# Shaping a minibinder against a (4Fe-4S)-binding protein

The starting design is a 63-residue minibinder that pairs its strands with two stretches of the target, a (4Fe-4S)-binding protein from Betaproteobacteria, possibly a single domain of it.

Target: MPLLGRPRGDAGRDFIDDHGAAAYGYTAKDGELAFKGFEGKRWAMLVDLRKCIGCQACTAACKFENNVPGGVFRTWVPDMEIGRYPDTRRAFLPRLCNHCKRPSCIEVCPAGATWQRRDGIVVVDADRCIGCGSCVDACPYDARFMNPVTNTADKCNFCAQRTDQGLLPACVETCVGGARQFGDLNDPHSAPARALQQWPVQVLKPETGNQPRVLYVGLADALQNNLPGRPDLWSANRRAAGEPSGDWTIEEVSQ

Starting design: MDEVEVIFKFKDENGKPRTLVLIMSKEDFKKYLNDKEFKKEIFEWIKENLGGTGSFIVITPKL

Structure prediction before any mutation:
């Protein structure tokens, strides 16, 4: 398992080649901290979009650290153009699971395979997951996916296998522009807490009431409420996950 | 104020998925819906400036 810290307790590197179930877990079997999280911490990620250059280093680092299969992503960076015609600019929007204070995904799990740690990290135990996909459908941010290797739900875990040891998430550590920052909101010296004191911050889709813990600086209003689906969502067929909420028309136009 | 977003999804000349989020007034949006020349101008602009090819998925709000 290229990784991450070595698995504690169970198996070595060859463990991951059985069909991948154990390779994707930092779960309750990895100890009480993995299950419960830290008392008194409020983990958050700050994404300063003013500093993002779209290099995709975070996407690659996440795939390497978390053994994320090809074709799916725990984090991704849409490459967009935004503005008033004809005055548009290139924009990047790093996205990942928001680790919501009120996670809609947890409520729909029939197997108890996903919960929120007391430090705010939302986790999935692949060993308990029955593969129904209800949580994928429930996420307003399209941050969950069905892992094609394990056939279980998967998403960003704030790199808990790293952060439980005092290390940064892989996506934060590799971020060349310093756009991604991670810390405990209860620590006023943490980067996210300092940013809240200095800048207006926004969250994606605040109207859902989910209360995201991924905070953005420089988020354009047009991207906040009606965020389109996943970045790889290109299809001639309409998909519910790709449609904005509310009254929208989706049309395919051949040019 | 009374602005809307019109979203264009397409592939560029290298096959890479791209998204354009156009912010326009409700007046310009009505023009987009009803004026074939304005609509054509926008698609031509996308092709010329953003490399758009083939089919577009266009997501528009209902007024």
């Amino acid at each position: 398992m290229p990784l991450l810290g070595r698995p504690r307790g169970d198996a070595g590197r060859d463990f991951i080649d059985d069909h991948g179930a154990a390779a994707y877990g930092y779960t309750a079997k990895d100890g009480e901290l993995a299950f419960k999280g830290f008392e008194g911490k409020r983990w958050a990620m700050l994404v300063d979009l003013r500093k993002c250059i779209g290099c995709q280093a975070c996407t690659a680092a996440c795939k390497f650290e978390n053994n994320v299969p090809g074709g799916v992503f725990r984090t991704w960076v849409p490459d967009m153009e935004i503005g008033r015609y004809p005055d548009t600019r290139r924009a990047f929007l790093p996205r990942l699971c928001n680790h919501c204070k009120r996670p809609s995904c947890i409520e729909v799990c029939p197997a108890g395979a996903t919960w929120q740690r007391r430090d705010g990290i939302v986790v999935v135990d692949a060993d308990r997951c029955i593969g129904c996909g209800s949580c994928v459908d429930a996420c307003p941010y399209d941050a969950r996916f069905m892992n094609p290797v394990t056939n279980t739900a998967d998403k960003c875990n704030f790199c808990a296998q790293r952060t439980d040891q005092g290390l940064l998430p892989a996506c934060v550590e590799t971020c060349v522009g310093g756009a991604r920052q991670f810390g405990d909101l209860n620590d006023p010296h943490s980067a996210p807490a300092r940013a809240l004191q200095q800048w207006p911050v926004q969250v994606l889709k605040p109207e859902t009431g989910n209360q995201p813990r991924v905070l953005y600086v420089g988020l354009a209003d047009a991207l906040q409420n009606n965020l389109p689906g996943r970045p790889d969502l290109w299809s001639a067929n309409r998909r519910a996950a790709g449609e904005p909420s509310g009254d929208w028309t989706i049309e395919e136009v051949s040019q | 104020m009374d602005e809307v977003e019109v979203i264009f999804k397409f592939k560029d000349e290298n096959g890479k998925p791209r998204t354009l989020v156009l912010i326009m007034s409700k007046e310009d949006f009505k023009k987009y819906l009803n004026d074939k020349e304005f609509k054509k101008e926008i698609f031509e602009w996308i092709k010329e400036n953003l490399g758009g090819t083939g089919s577009f998925i266009v997501i528009t709000p209902k007024l």

The binder's second strand forms backbone hydrogen bonds with target Glu81 and Gly83, while its third follows the target's tail from Asp247 to Gln255. Its second helix covers target Tyr85. All structures and binding outcomes here are predictions, with no measurement behind them.

Each design modifies the template, meaning the best design so far, and is compared with it. Substituted residues belong to the binder, and their partners, numbered 79 and above, to the target.

## Lys11 to Glu, Leu22 to Gln

Lys11 lies against target Trp234, and Leu22 against Tyr85. What happens when one reverses charge and the other turns polar?

The modelled interface deteriorates sharply. Both contacts survive and Gln22 hydrogen-bonds to the Tyr85 backbone, but binder Ile42 loses Tyr85. That ring may prefer nonpolar neighbors, though the charge reversal could also contribute.

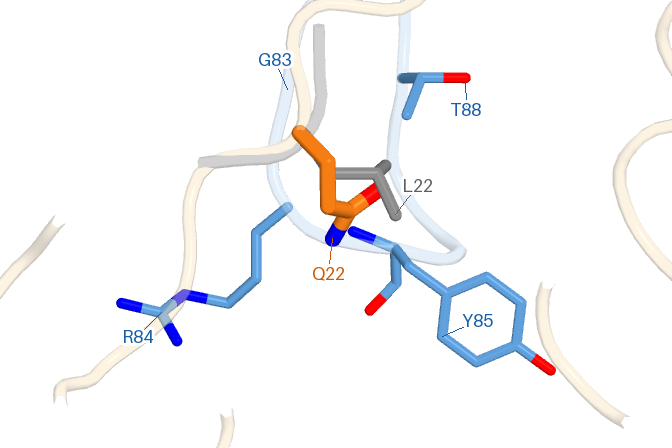
Leu22 to Gln near target Tyr85, with the old side chain gray, the new one orange and target residues blue. Only one of the repeated predictions is pictured each time, with dashes for its possible hydrogen bonds; the discussion ignores those that don't recur across predictions.

## Leu50 to Ile, Ile59 to Phe, Lys62 to Arg

Leu50 touches target Glu81, Ile59 meets Trp248 and Ile250, and Lys62 lies along Asp247 and Trp248. Does it matter if their shapes change but their character stays similar?

The combination is predicted to be harmless, without real gain, so the template stays. Ile50 keeps Glu81, Phe59 reaches Pro244, and Arg62 forms a salt bridge with Asp247. Lost contacts with Tyr85 and Trp234 elsewhere may offset these additions.

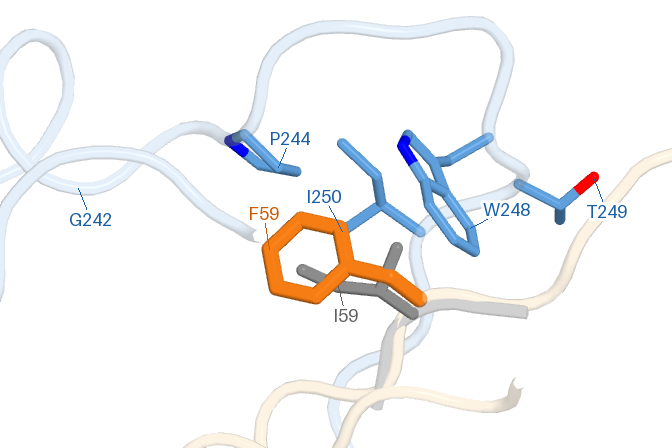
Ile59 to Phe beside target Pro244, Trp248 and Ile250.

## Glu3 to Val, Ile7 to Val, Leu22 to Ile

Glu3 forms a salt bridge with target Arg84, Ile7 touches Pro228, and Leu22 meets Tyr85. Can valine and isoleucine do these jobs?

This design is predicted to bind worse. Ile22 keeps Tyr85, but Val3 only grazes Arg84 and Val7 has no lasting partner. The missing charge and shorter reach are both plausible causes.

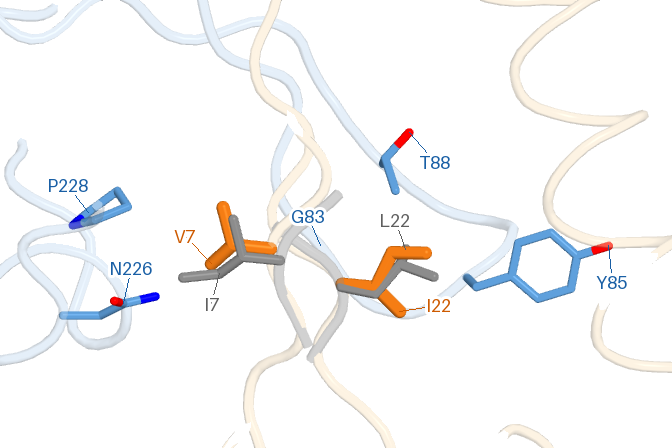
Leu22 to Ile and Ile7 to Val, with target Tyr85 and Pro228.

## Ile23 to His, Phe38 to Met, Trp45 to Ile

Ile23 sits against target Gly83, Arg84 and Ala222. Phe38 brushes Tyr85, while Trp45 spans Tyr85, Pro86 and Thr88. How does the binder take replacing them together?

The substitutions are predicted to be very harmful, and the binder can no longer be placed reliably. Losing large nonpolar surfaces might disturb either the interface or the fold, but no contacts are available to tell.

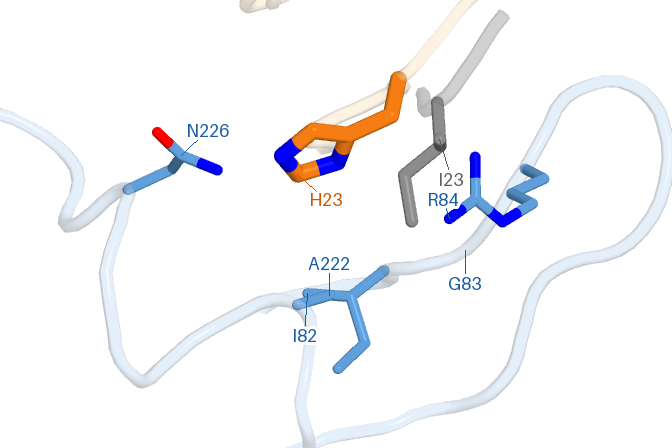
Ile23 to His near target Gly83, Arg84 and Ala222.

## Glu3 to Leu, Val58 to Leu

Glu3 pairs with target Arg84, and Val58 touches Val253 while bonding to the Glu251 backbone. What do leucines offer here?

Predicted binding is worse. Leu58 adds side-chain contact with Glu251, and Leu3 rests on Arg84 without a salt bridge. Losing that charge pair may matter, as may the Trp234 contacts that disappear elsewhere.

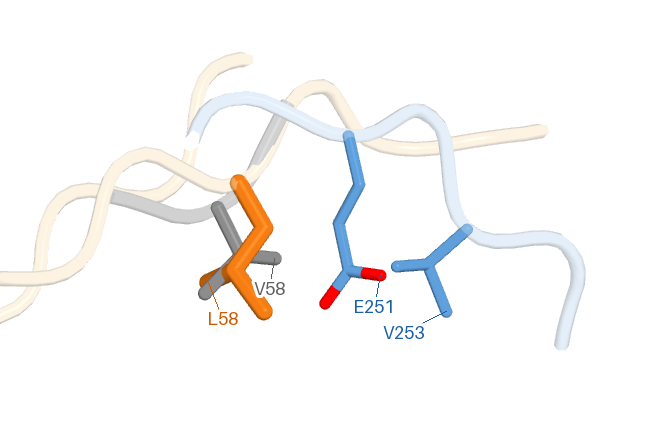
Val58 to Leu beside target Glu251 and Val253.

## Thr19 to Ile, Ile59 to Tyr

Thr19 touches target Met80 and bonds to the Glu81 backbone, while Ile59 meets Trp248 and Ile250. How do larger side chains fare?

The modelled interface improves, and this design becomes the template. Ile19 extends to Pro228 and Gly229, Tyr59 adds Pro244, and binder Ile7 gains Trp248. Broader nonpolar contact is the likely benefit, though neither substitution is tested alone.

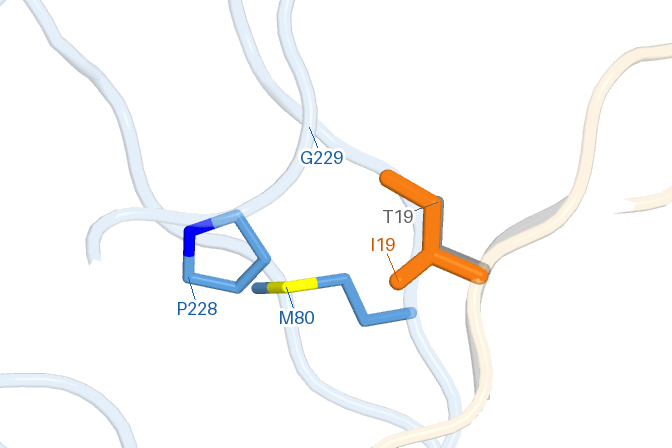
Thr19 to Ile with target Met80, Pro228 and Gly229.

## Glu5 to Lys, Val21 to Ser

Glu5 rests on target Ala222. Val21 bonds to the backbone of Glu81 and Gly83 and touches Ile82 and Pro228. What follows from a charge reversal and a small hydroxyl side chain?

The pair is predicted to be harmful. Lys5 only skims Leu223, Leu227 and Trp248. Ser21 keeps the backbone bonds but loses its side-chain contacts, suggesting that strand pairing needs nonpolar support.

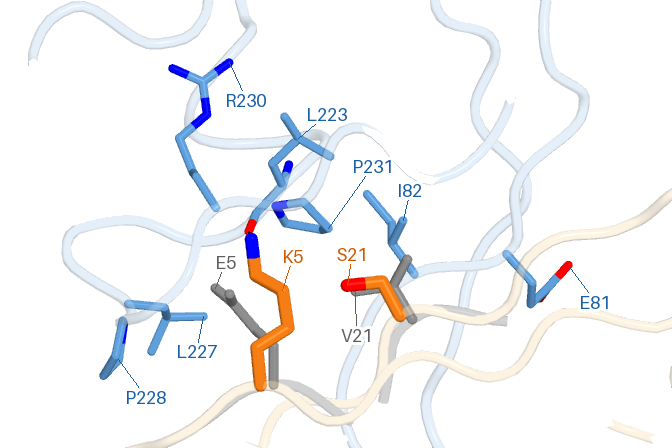
Val21 to Ser and Glu5 to Lys near target Ile82, Leu223, Leu227 and Pro228.

## Ile19 to Val, Glu41 to His, Ile42 to Phe

Ile19 reaches target Met80, Pro228 and Gly229. Glu41 and Ile42 both touch Tyr85, with Glu41 also hydrogen-bonding to it. What if the strand residue shrinks and the helix gains rings?

This design is predicted to bind much worse. Val19 loses Pro228 and Gly229. His41 and Phe42 retain Tyr85, but binder Phe38 loses it, so crowding may compound the shorter reach.

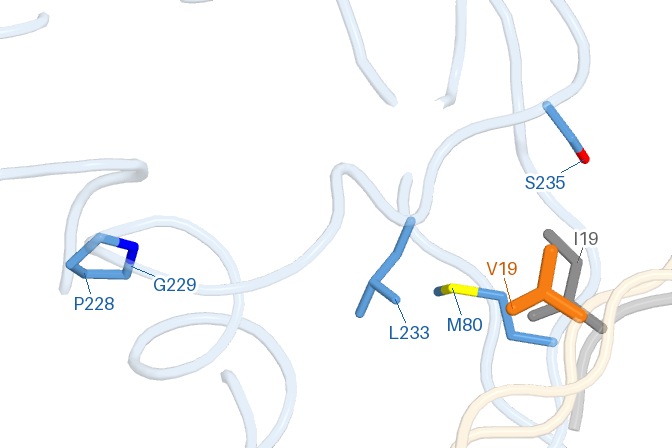
Ile19 to Val near target Met80, Pro228 and Gly229.

## Leu22 to Ile, Leu50 to Phe

Leu22 contacts target Tyr85, and Leu50 contacts Glu81. Are other hydrophobic residues interchangeable with them?

The modelled interface deteriorates greatly. Both replacements keep their partners, although binder Phe38 and Glu41 no longer nestle against Tyr85. Altered packing around that ring may contribute, but the contacts hardly explain so large a drop.

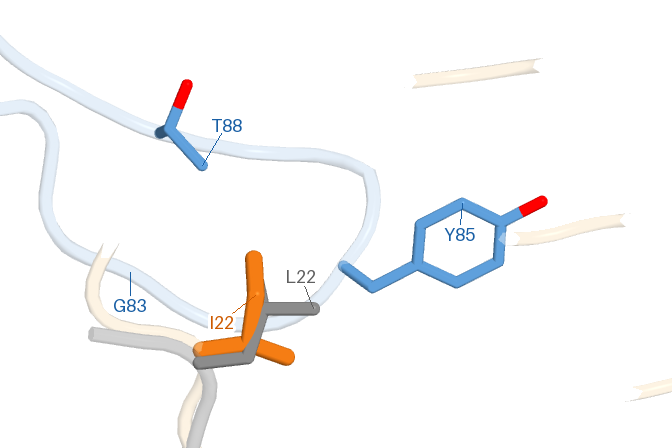
Leu22 to Ile beside target Gly83, Tyr85 and Thr88.

## Glu3 to Lys, Lys16 to Glu, Trp45 to Tyr

Glu3 and Lys16 form salt bridges with target Arg84 and Asp79 respectively, though Lys16 also lies near the like-charged Arg90. Trp45 covers Tyr85, Pro86 and Thr88. What comes of swapping the charges and changing the ring?

The prediction is for worse binding. Tyr45 hydrogen-bonds to Thr88 and the Pro86 backbone, but Lys3 and Glu16 find no stable partners. The broken salt bridges may outweigh the new bonds.

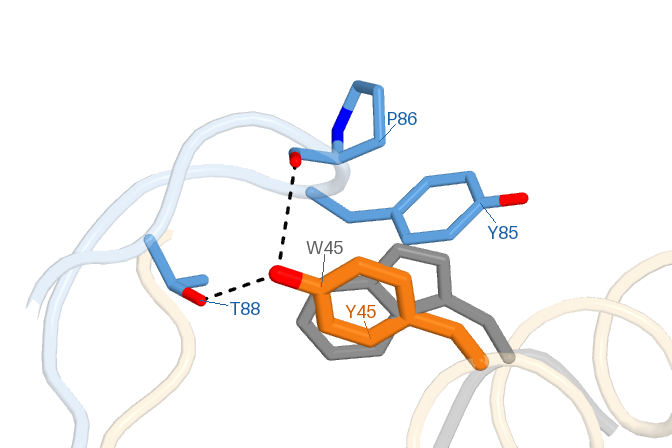
Trp45 to Tyr with target Tyr85, Pro86 and Thr88.

## Glu3 to Leu, Phe56 to Tyr

Glu3 pairs with target Arg84, while Phe56 bonds to the Val253 backbone and touches Gln255. How does removing a charge combine with adding a hydroxyl?

Together they are predicted to be harmful. Tyr56 makes the same contacts as phenylalanine, whereas Leu3 scarcely reaches Arg84. Suspicion again falls on the lost salt bridge.

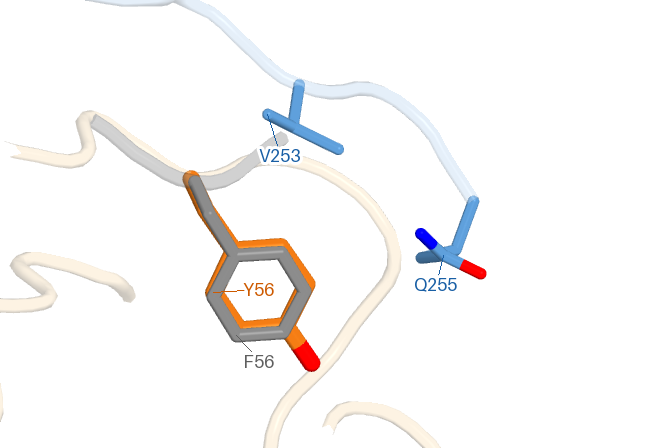
Phe56 to Tyr beside target Val253 and Gln255.

## Arg18 to Gly, Leu50 to Trp, Tyr59 to Phe

Arg18 forms a salt bridge with target Glu81, close to the like-charged Arg90. Leu50 also touches Glu81, and Tyr59 meets Pro244, Trp248 and Ile250. What does redistributing their bulk do?

The modelled interface deteriorates. Gly18 loses contact, Trp50 keeps Glu81, and Phe59 trades Pro244 for Leu233. Phe59 appeared earlier without net harm, so the lost arginine or the bulky tryptophan seems likelier to be responsible.

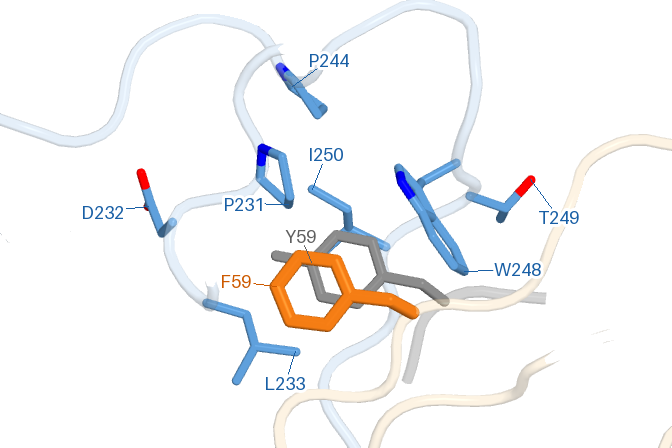
Tyr59 to Phe among target Leu233, Pro244, Trp248 and Ile250.

## Lys16 to Asn, Leu50 to Tyr

Lys16 pairs with target Asp79, and Leu50 lies on Glu81. Do neutral hydrogen-bonding groups suit these positions?

This design is predicted to bind worse. Tyr50 gains a hydrogen bond to Thr88, but Asn16 has no persistent contact. Every aromatic tried at position 50 accompanies a decline, hinting at limited room, although the lost salt bridge could also explain this result.

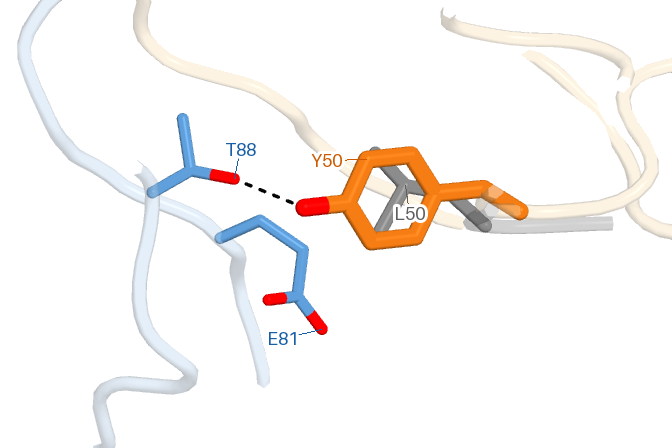
Leu50 to Tyr with target Glu81 and Thr88.

## Glu5 to Asn, Glu41 to Asp, Lys47 to Met

Glu5 touches target Ala222, Glu41 hydrogen-bonds to Tyr85, and Lys47 just brushes Gln255. What results from removing two charges and shortening an acid?

The set is predicted to be helpful and becomes the template. Asn5 hydrogen-bonds to the Ala222 backbone and Met47 settles against Gln255, while Asp41 largely withdraws from Tyr85 and binder Ile19 loses Pro228. The neutral side chains may fit better, but credit cannot be divided.

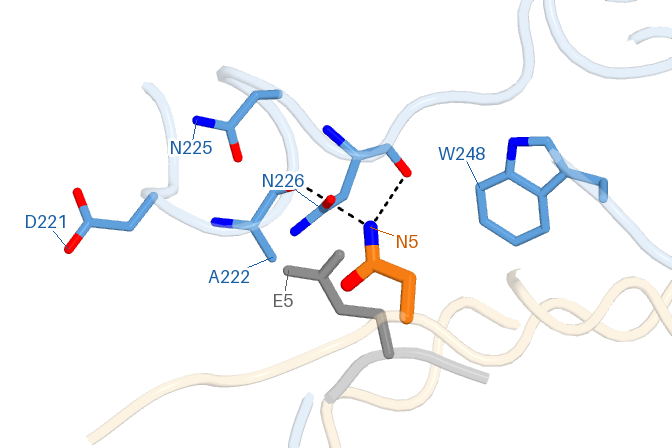
Glu5 to Asn near target Ala222 and Asn226.

## Ile7 to Met, Tyr59 to Arg

Ile7 now touches target Pro228, Leu233 and Trp248, while Tyr59 meets Leu233, Trp248 and Ile250. Can long, flexible side chains take their places?

Predicted binding is essentially unchanged, and the template is kept. Met7 contacts Asn226, Leu227 and Pro228, while Arg59 retains Trp248 and hydrogen-bonds to the Leu227 backbone. These interactions may compensate for the lost hydrophobic contacts.

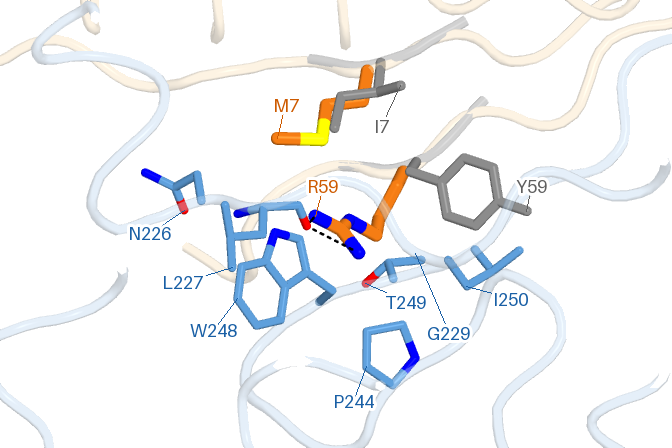
Tyr59 to Arg and Ile7 to Met near target Asn226, Leu227 and Trp248.

## What this target wants

The best design carries Glu5 to Asn, Thr19 to Ile, Glu41 to Asp, Lys47 to Met and Ile59 to Tyr. It is predicted to bind far better than the starting design, with a confidently modelled interface.

Final design: MDEVNVIFKFKDENGKPRILVLIMSKEDFKKYLNDKEFKKDIFEWIMENLGGTGSFIVYTPKL

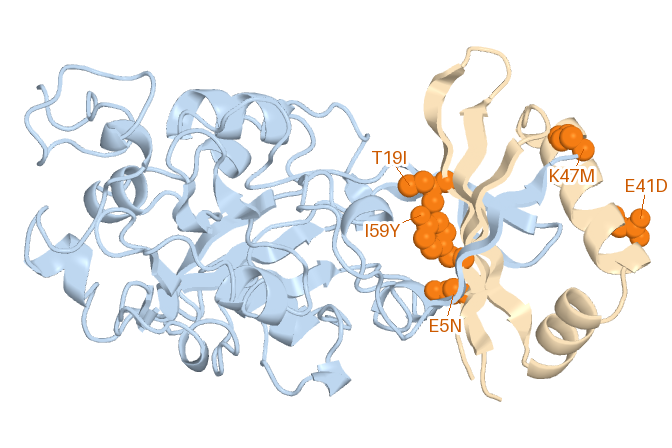
The final complex, with the target pale blue, the binder pale orange and side chains that differ from the start as orange spheres.

The predictions favor backbone pairing with both target stretches, supported by nonpolar side chains. On the binder's second strand, that means Ile19 against Met80, Val21 against Ile82 and Ile23 against Ala222. Binder Leu22, Ile42 and Trp45 cover target Tyr85, while Phe43, Met47 and Phe56 hold the tail. Position 59 suits a large side chain against Trp248, with tyrosine preferred and phenylalanine or arginine apparently tolerated.

Among polar contacts, the predictions favor an acid at binder position 3 facing Arg84, a base at 18 facing Glu81, and asparagine at 5 for the Ala222 backbone. They discourage aromatics at 50, shrinking 7, 19 or 21, and replacing Lys16 or Leu22. Since substitutions always came in groups, each preference remains an inference, and an added hydrogen bond is no assurance of better predicted binding.